The target was a DUF6262 family protein from Streptomyces, possibly a single domain of it, and the site was a largely helical patch of its surface.

Target sequence: MSTRAGRRGPGGSGSDPARNRHEYTRAKAIQALHEIDAAGMAVTFDAVARAADVSRSWLYTQPDLRAEIERLQAEQQRASADPVPALQQAL

Starting nanobody sequence: EVQLVESGGGLVQPGGSLRLSCAASGRISSTGAMGWYRQAPGKGRELVAGIGLLFGITGYADSVKGRFTISRDNAKNTLYLQMNSLRPEDTAVYYCAFKDNVLSGSFREDFEYWGQGTLVTVSS

Predicted structure:
Amino acid sequence: MSTRAGRRGPGGSGSDPARNRHEYTRAKAIQALHEIDAAGMAVTFDAVARAADVSRSWLYTQPDLRAEIERLQAEQQRASADPVPALQQAL
Amino acid sequence: EVQLVESGGGLVQPGGSLRLSCAASGRISSTGAMGWYRQAPGKGRELVAGIGLLFGITGYADSVKGRFTISRDNAKNTLYLQMNSLRPEDTAVYYCAFKDNVLSGSFREDFEYWGQGTLVTVSS
């Protein structure tokens, strides 16, 4: 297990690992959210939490992610409630 | 430039199975998504199944859950739809679609690239 510690490590010690983990977790959640939407799954806080391996509570602490989840939910609801405009996109 | 070519459609009896293939050429970004849409005669085009290319998140229309499986062979740049337990209401032209970047405003239903379609007819 310690063999990975001998690999070249850019930045060395002293970087901000907590900020790096936070930014990675946010990027993962953003991508997962949009993959859920593109795959045709219902966008829900639970689905995003499971796909991104984060808690619902964590998602609620992220105002931009929360807003994006809610925006996509509303768009999915509008698309399913008004199929005539969607039909205009045939080819 | 991305090109998508579907194959595997045909006539099948109810309860039968088909596997659709979509050969993709060109640059297929891992930040995108692929999917299968279908359009039955006189109806709108609907998403049947989708797959995100980075995390592999899959989704299915309620009408096909448990019967259809979307999968991808990354080495061949090929998307598949395994369709089991087919019903007459599955009759449609099936289209492969690709979205280059899922972050680019998916609320518009804008998959950017489309194949020409392959016909599936389920009839006794």

Residues were numbered sequentially along each chain, without an antibody numbering scheme. Initially, the binder's CDR2 lay along target K28, Q31, A32, E35, I36 and A51, with backbone hydrogen bonds to E35 and A39, while CDR3 reached target H34, A38 and E75. All structures and effects reported here came from computational prediction, and none was measured.

In the first trial, L54->S with G59->F yielded a binder predicted to grip the target less firmly than the starting design. In CDR2, L54 had rested against target Q31, and G59 had grazed target A39 and M41. The variant could not be placed reliably, so lost nonpolar surface and added bulk both remained possible causes.

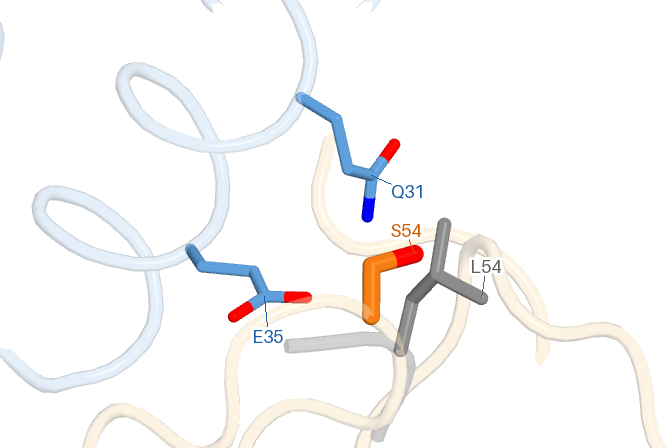
L54->S beside target Q31 and E35, with the old side chain gray, the new one orange and target residues blue. The close-ups each come from a single predicted structure, whose polar contacts are dashed; only those that persist from model to model count as bonds in the text.

Introduced into the starting binder, N101->Q with E109->P was a large predicted improvement for binding. Neither CDR3 position had engaged the target appreciably, but in a shifted pose both met target H34, replacing binder V102 and L103 there. Binder F107 gained target I30, and framework L47 gained target A39. Proline may have stiffened the loop while offering the histidine a nonpolar face. This design became the running best.

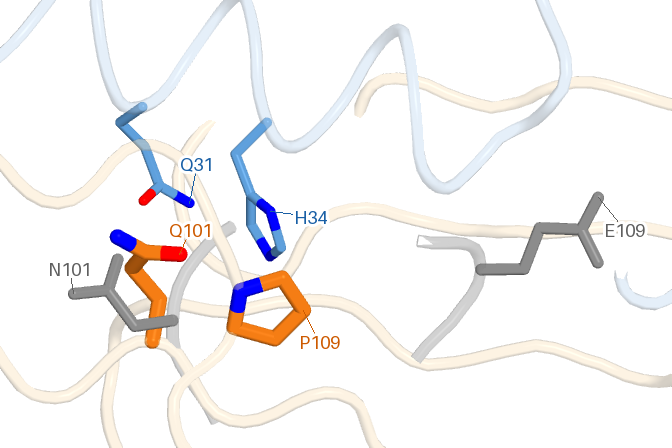
E109->P and N101->Q near target Q31 and H34, with the old binder superposed on the new pose.

The I57->L, F107->H variant was assessed next, and its computed binding was far weaker than that of the running best. Binder I57 had lain against target E35 and I36, and F107 against target I30, L33, D64, L65 and E68. No dependable pose emerged. Leucine's different branching or histidine's polarity could have disturbed these partly hydrophobic contacts.

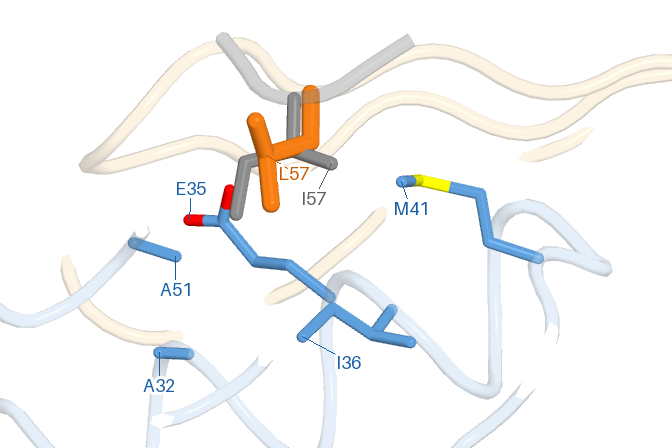
I57->L with target A32, E35, I36, M41 and A51.

The I57->S, G59->F variant was expected to bind far less avidly than the running best, and its placement was uncertain. Serine lacked the hydrocarbon that isoleucine had presented to target I36, while phenylalanine may again have crowded target A39 and M41.

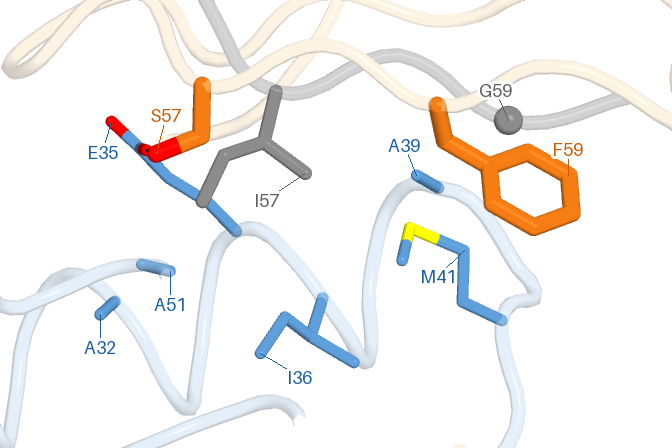
I57->S and G59->F near target E35, I36, A39 and M41.

In the I57->Y, P109->F variant, the modelled interaction was greatly weakened, leaving no trustworthy pose. Tyrosine may have been too large for the space beside target E35 and I36, and phenylalanine removed the proline that had leaned on target H34.

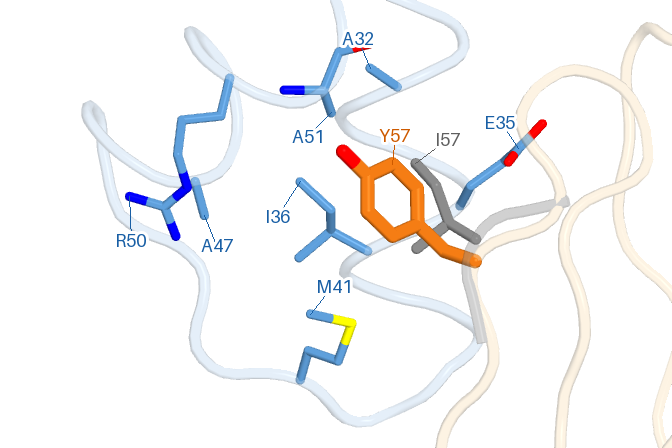
I57->Y amid target residues including E35, I36, M41 and A51.

G50->F with G105->L yielded a binder predicted to hold the target much less firmly than the running best. Binder G50 had skimmed target A38 and A39, and G105 target I30. The complex was not modelled reliably, but either glycine might have allowed a close approach or a backbone turn that a large residue could not.

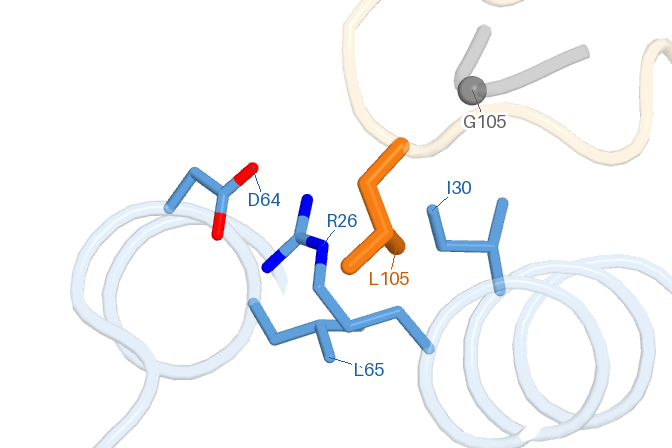
G105->L near target R26, I30, D64 and L65, with the variant superposed on the earlier pose.

Introduced together, Q101->N and F107->Y were a neutral change for predicted binding. The restored N101 kept contact with target H34 and hydrogen-bonded to target Q31. Y107 left the patch around target I30, and binder L47 and P109 lost their contacts. A new salt bridge from binder K99 to target D37 and a backbone hydrogen bond from binder T31 to target Q31 may have compensated. Neither substitution was kept.

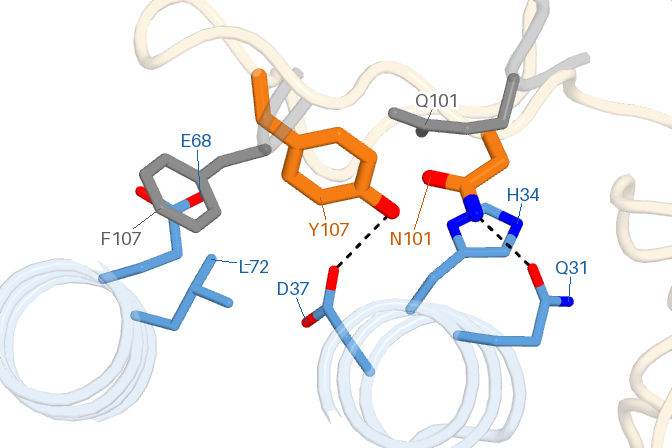
F107->Y and Q101->N with target Q31, H34, D37, E68 and L72, the old binder superposed on the new pose.

For the G52->H, T58->I variant, computed binding was far weaker than that of the running best. In CDR2, G52 had only brushed target E35, and T58 target A39 and M41. With no credible pose the cause was unresolved, although histidine could have obstructed the loop's approach to E35.

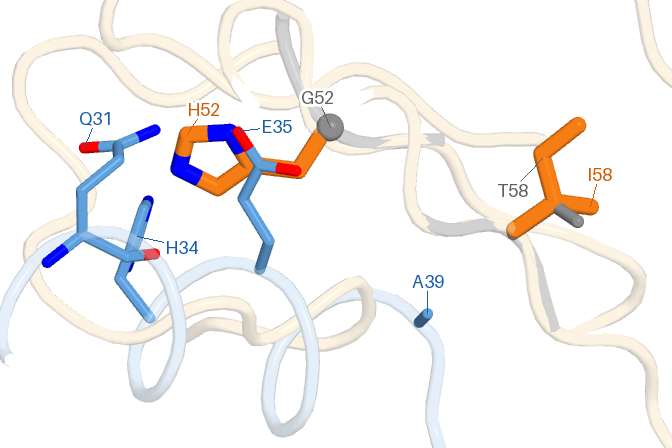
T58->I and G52->H near target Q31, H34, E35 and A39, with the variant superposed on the earlier pose.

The G59->S, S106->V variant was predicted to bind far less avidly, and it could not be positioned with confidence. Binder G59 had made glancing contact with target A39 and M41, and S106 with target I30. Small and large replacements of G59 had now both accompanied losses, suggesting a preference for glycine, though neither was tested alone.

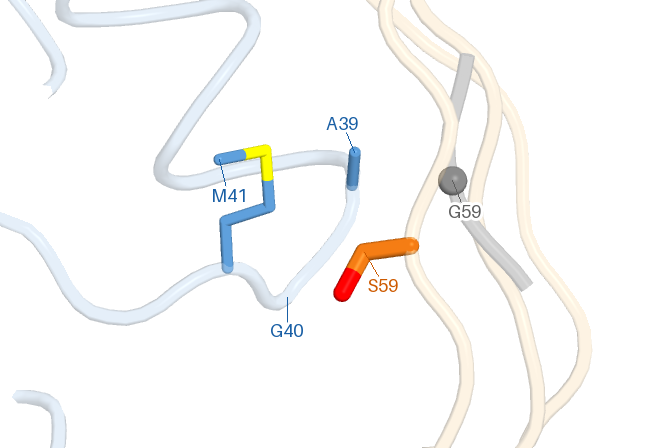
G59->S beside target A39, G40 and M41.

In the L54->I, D110->V variant, the predicted interaction was strengthened. Like leucine, I54 rested on target Q31 and hydrogen-bonded to target E35 through its backbone. CDR3 position 110 had no persistent contact before or after, so the contacts did not explain the gain. Both substitutions entered the running best.

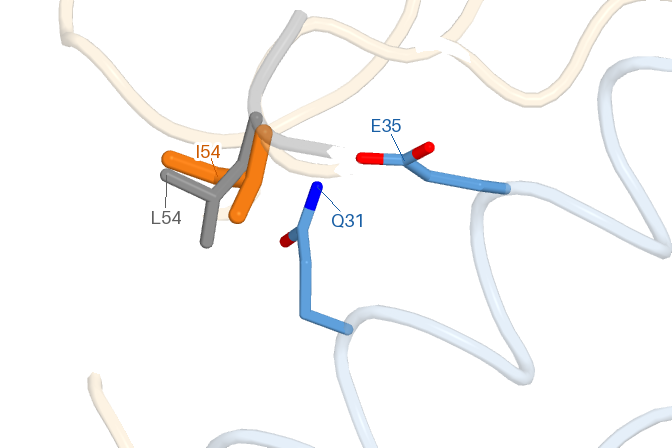
L54->I beside target Q31 and E35.

L103->F with F111->Y yielded a binder expected to grip the target just as firmly as the running best. Neither CDR3 position engaged the target consistently with either side chain, and a backbone hydrogen bond from binder G32 to target Q31 disappeared at no evident cost. The pair was not retained.

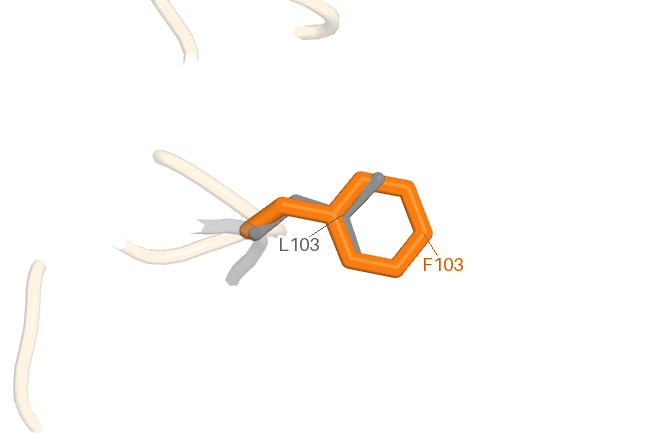
L103->F, with no target residue close enough to be drawn.

Introduced into the running best, A33->N with F107->A was a large setback for modelled binding. In CDR1, N33 pressed against target A38, which alanine had only grazed. However, A107 lost the ring's contacts with target I30, D64, L65 and E68, and binder I57 lost target M41. The missing ring was a plausible cause, though it was not isolated.

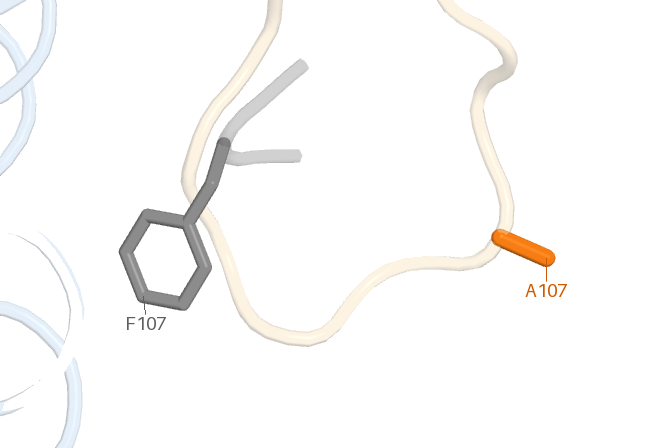
F107->A, with the old binder superposed on the new pose and no target residue near enough to be drawn.

The V102->P, L103->F variant had stronger computed binding than the running best. Neither position had been in steady contact, and P102 remained free, but F103 now lay across target Y24, A27, K28 and Q31. Binder G105 gained a backbone hydrogen bond to target R26, and V110 reached target H34. Since F103 had found no partner when preceded by valine, proline may have oriented the ring toward the helix. This design became the running best.

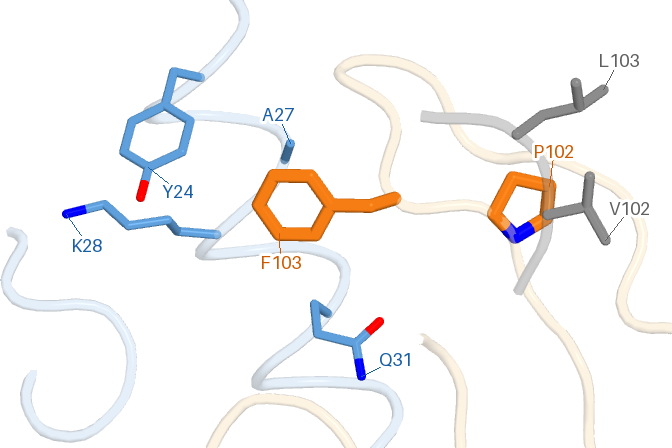
L103->F and V102->P near target Y24, A27, K28 and Q31, with the old binder superposed on the new pose.

The F55->I, F107->V variant was predicted to bind less avidly than the running best. I55 kept target Q31, A32 and E35 but lost K28, while V107 kept its patch except for target L33. Binder F103 also lost target Y24, A27 and K28. The smaller side chains apparently covered less of the surface than the rings had.

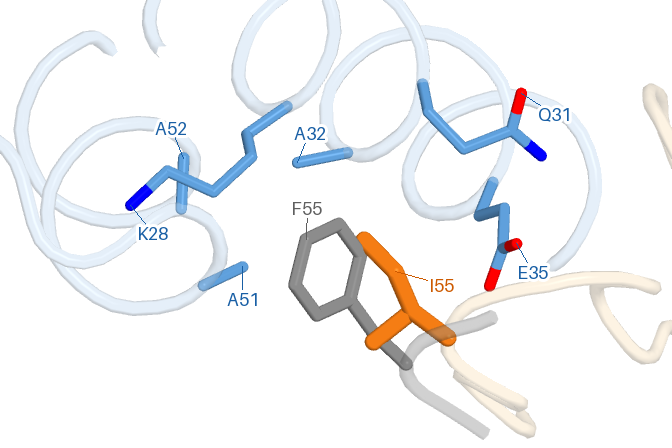
F55->I with target K28, Q31, A32, E35, A51 and A52.

In the G50->E, F103->Y variant, the modelled interaction was greatly weakened and no reliable pose remained. Glutamate put bulk and charge where glycine had skirted target A38 and A39, and tyrosine added a hydroxyl to the ring that had covered target Y24, A27, K28 and Q31. Both replacements of G50 had thus accompanied large losses, consistent with limited room there.

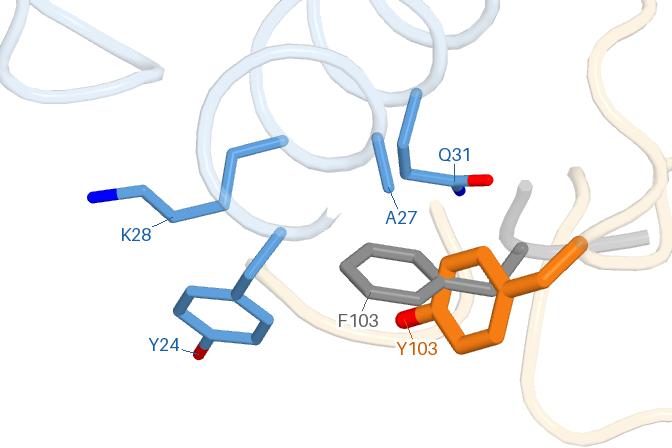
F103->Y near target Y24, A27, K28 and Q31, with the variant superposed on the earlier pose.

I57->V with S104->N yielded a binder predicted to grip less firmly than the running best. V57 preserved isoleucine's contacts with target E35, I36 and M41, and N104, like serine, stayed at the fringe near target A27 and I30. Binder F107 lost target L33. The contacts explained little, although the shorter valine may have fitted less snugly.

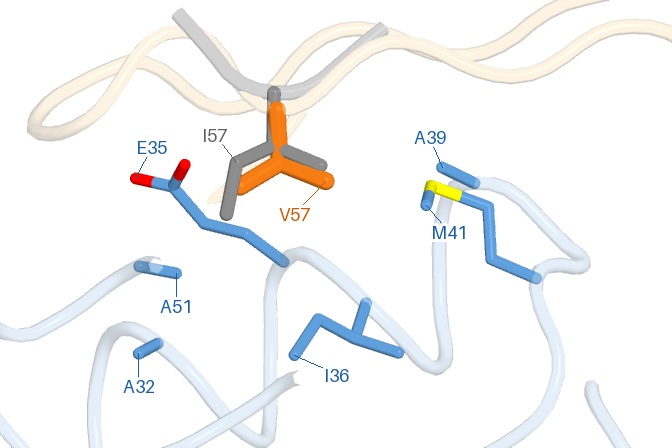
I57->V with target A32, E35, I36, A39, M41 and A51.

The best design overall carried L54->I, N101->Q, V102->P, L103->F, E109->P and D110->V. It had a confidently modelled interface and was predicted to bind far better than the starting nanobody.

Final sequence: EVQLVESGGGLVQPGGSLRLSCAASGRISSTGAMGWYRQAPGKGRELVAGIGLIFGITGYADSVKGRFTISRDNAKNTLYLQMNSLRPEDTAVYYCAFKDQPFSGSFRPVFEYWGQGTLVTVSS

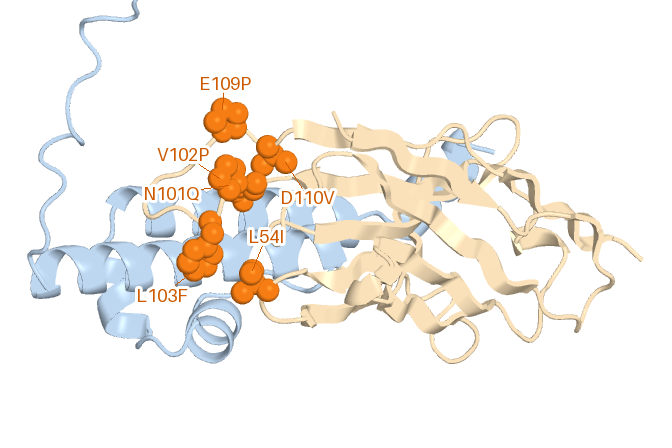
The final complex, with the target pale blue, the binder pale orange and side chains differing from the start as orange spheres.

Overall, the predictions favored a binder that held the target helix from two loops. In CDR2, the backbone of residues 53 to 57 hydrogen-bonded to target E35, supported by a branched hydrophobic residue at 54, phenylalanine at 55 over target K28 and A32, and isoleucine at 57 against target I36 and M41. In CDR3, they favored phenylalanine at 103 over target Y24 and A27, phenylalanine at 107 against target I30, L33 and L65, an amide side chain at 101 beside target H34, and prolines at 102 and 109, which probably shaped the loop. They disfavored replacing binder glycines 50, 52, 59 and 105, resizing or reshaping I57, and shrinking the rings at 55 and 107. Because substitutions were always made in pairs, each single-position preference remained an inference.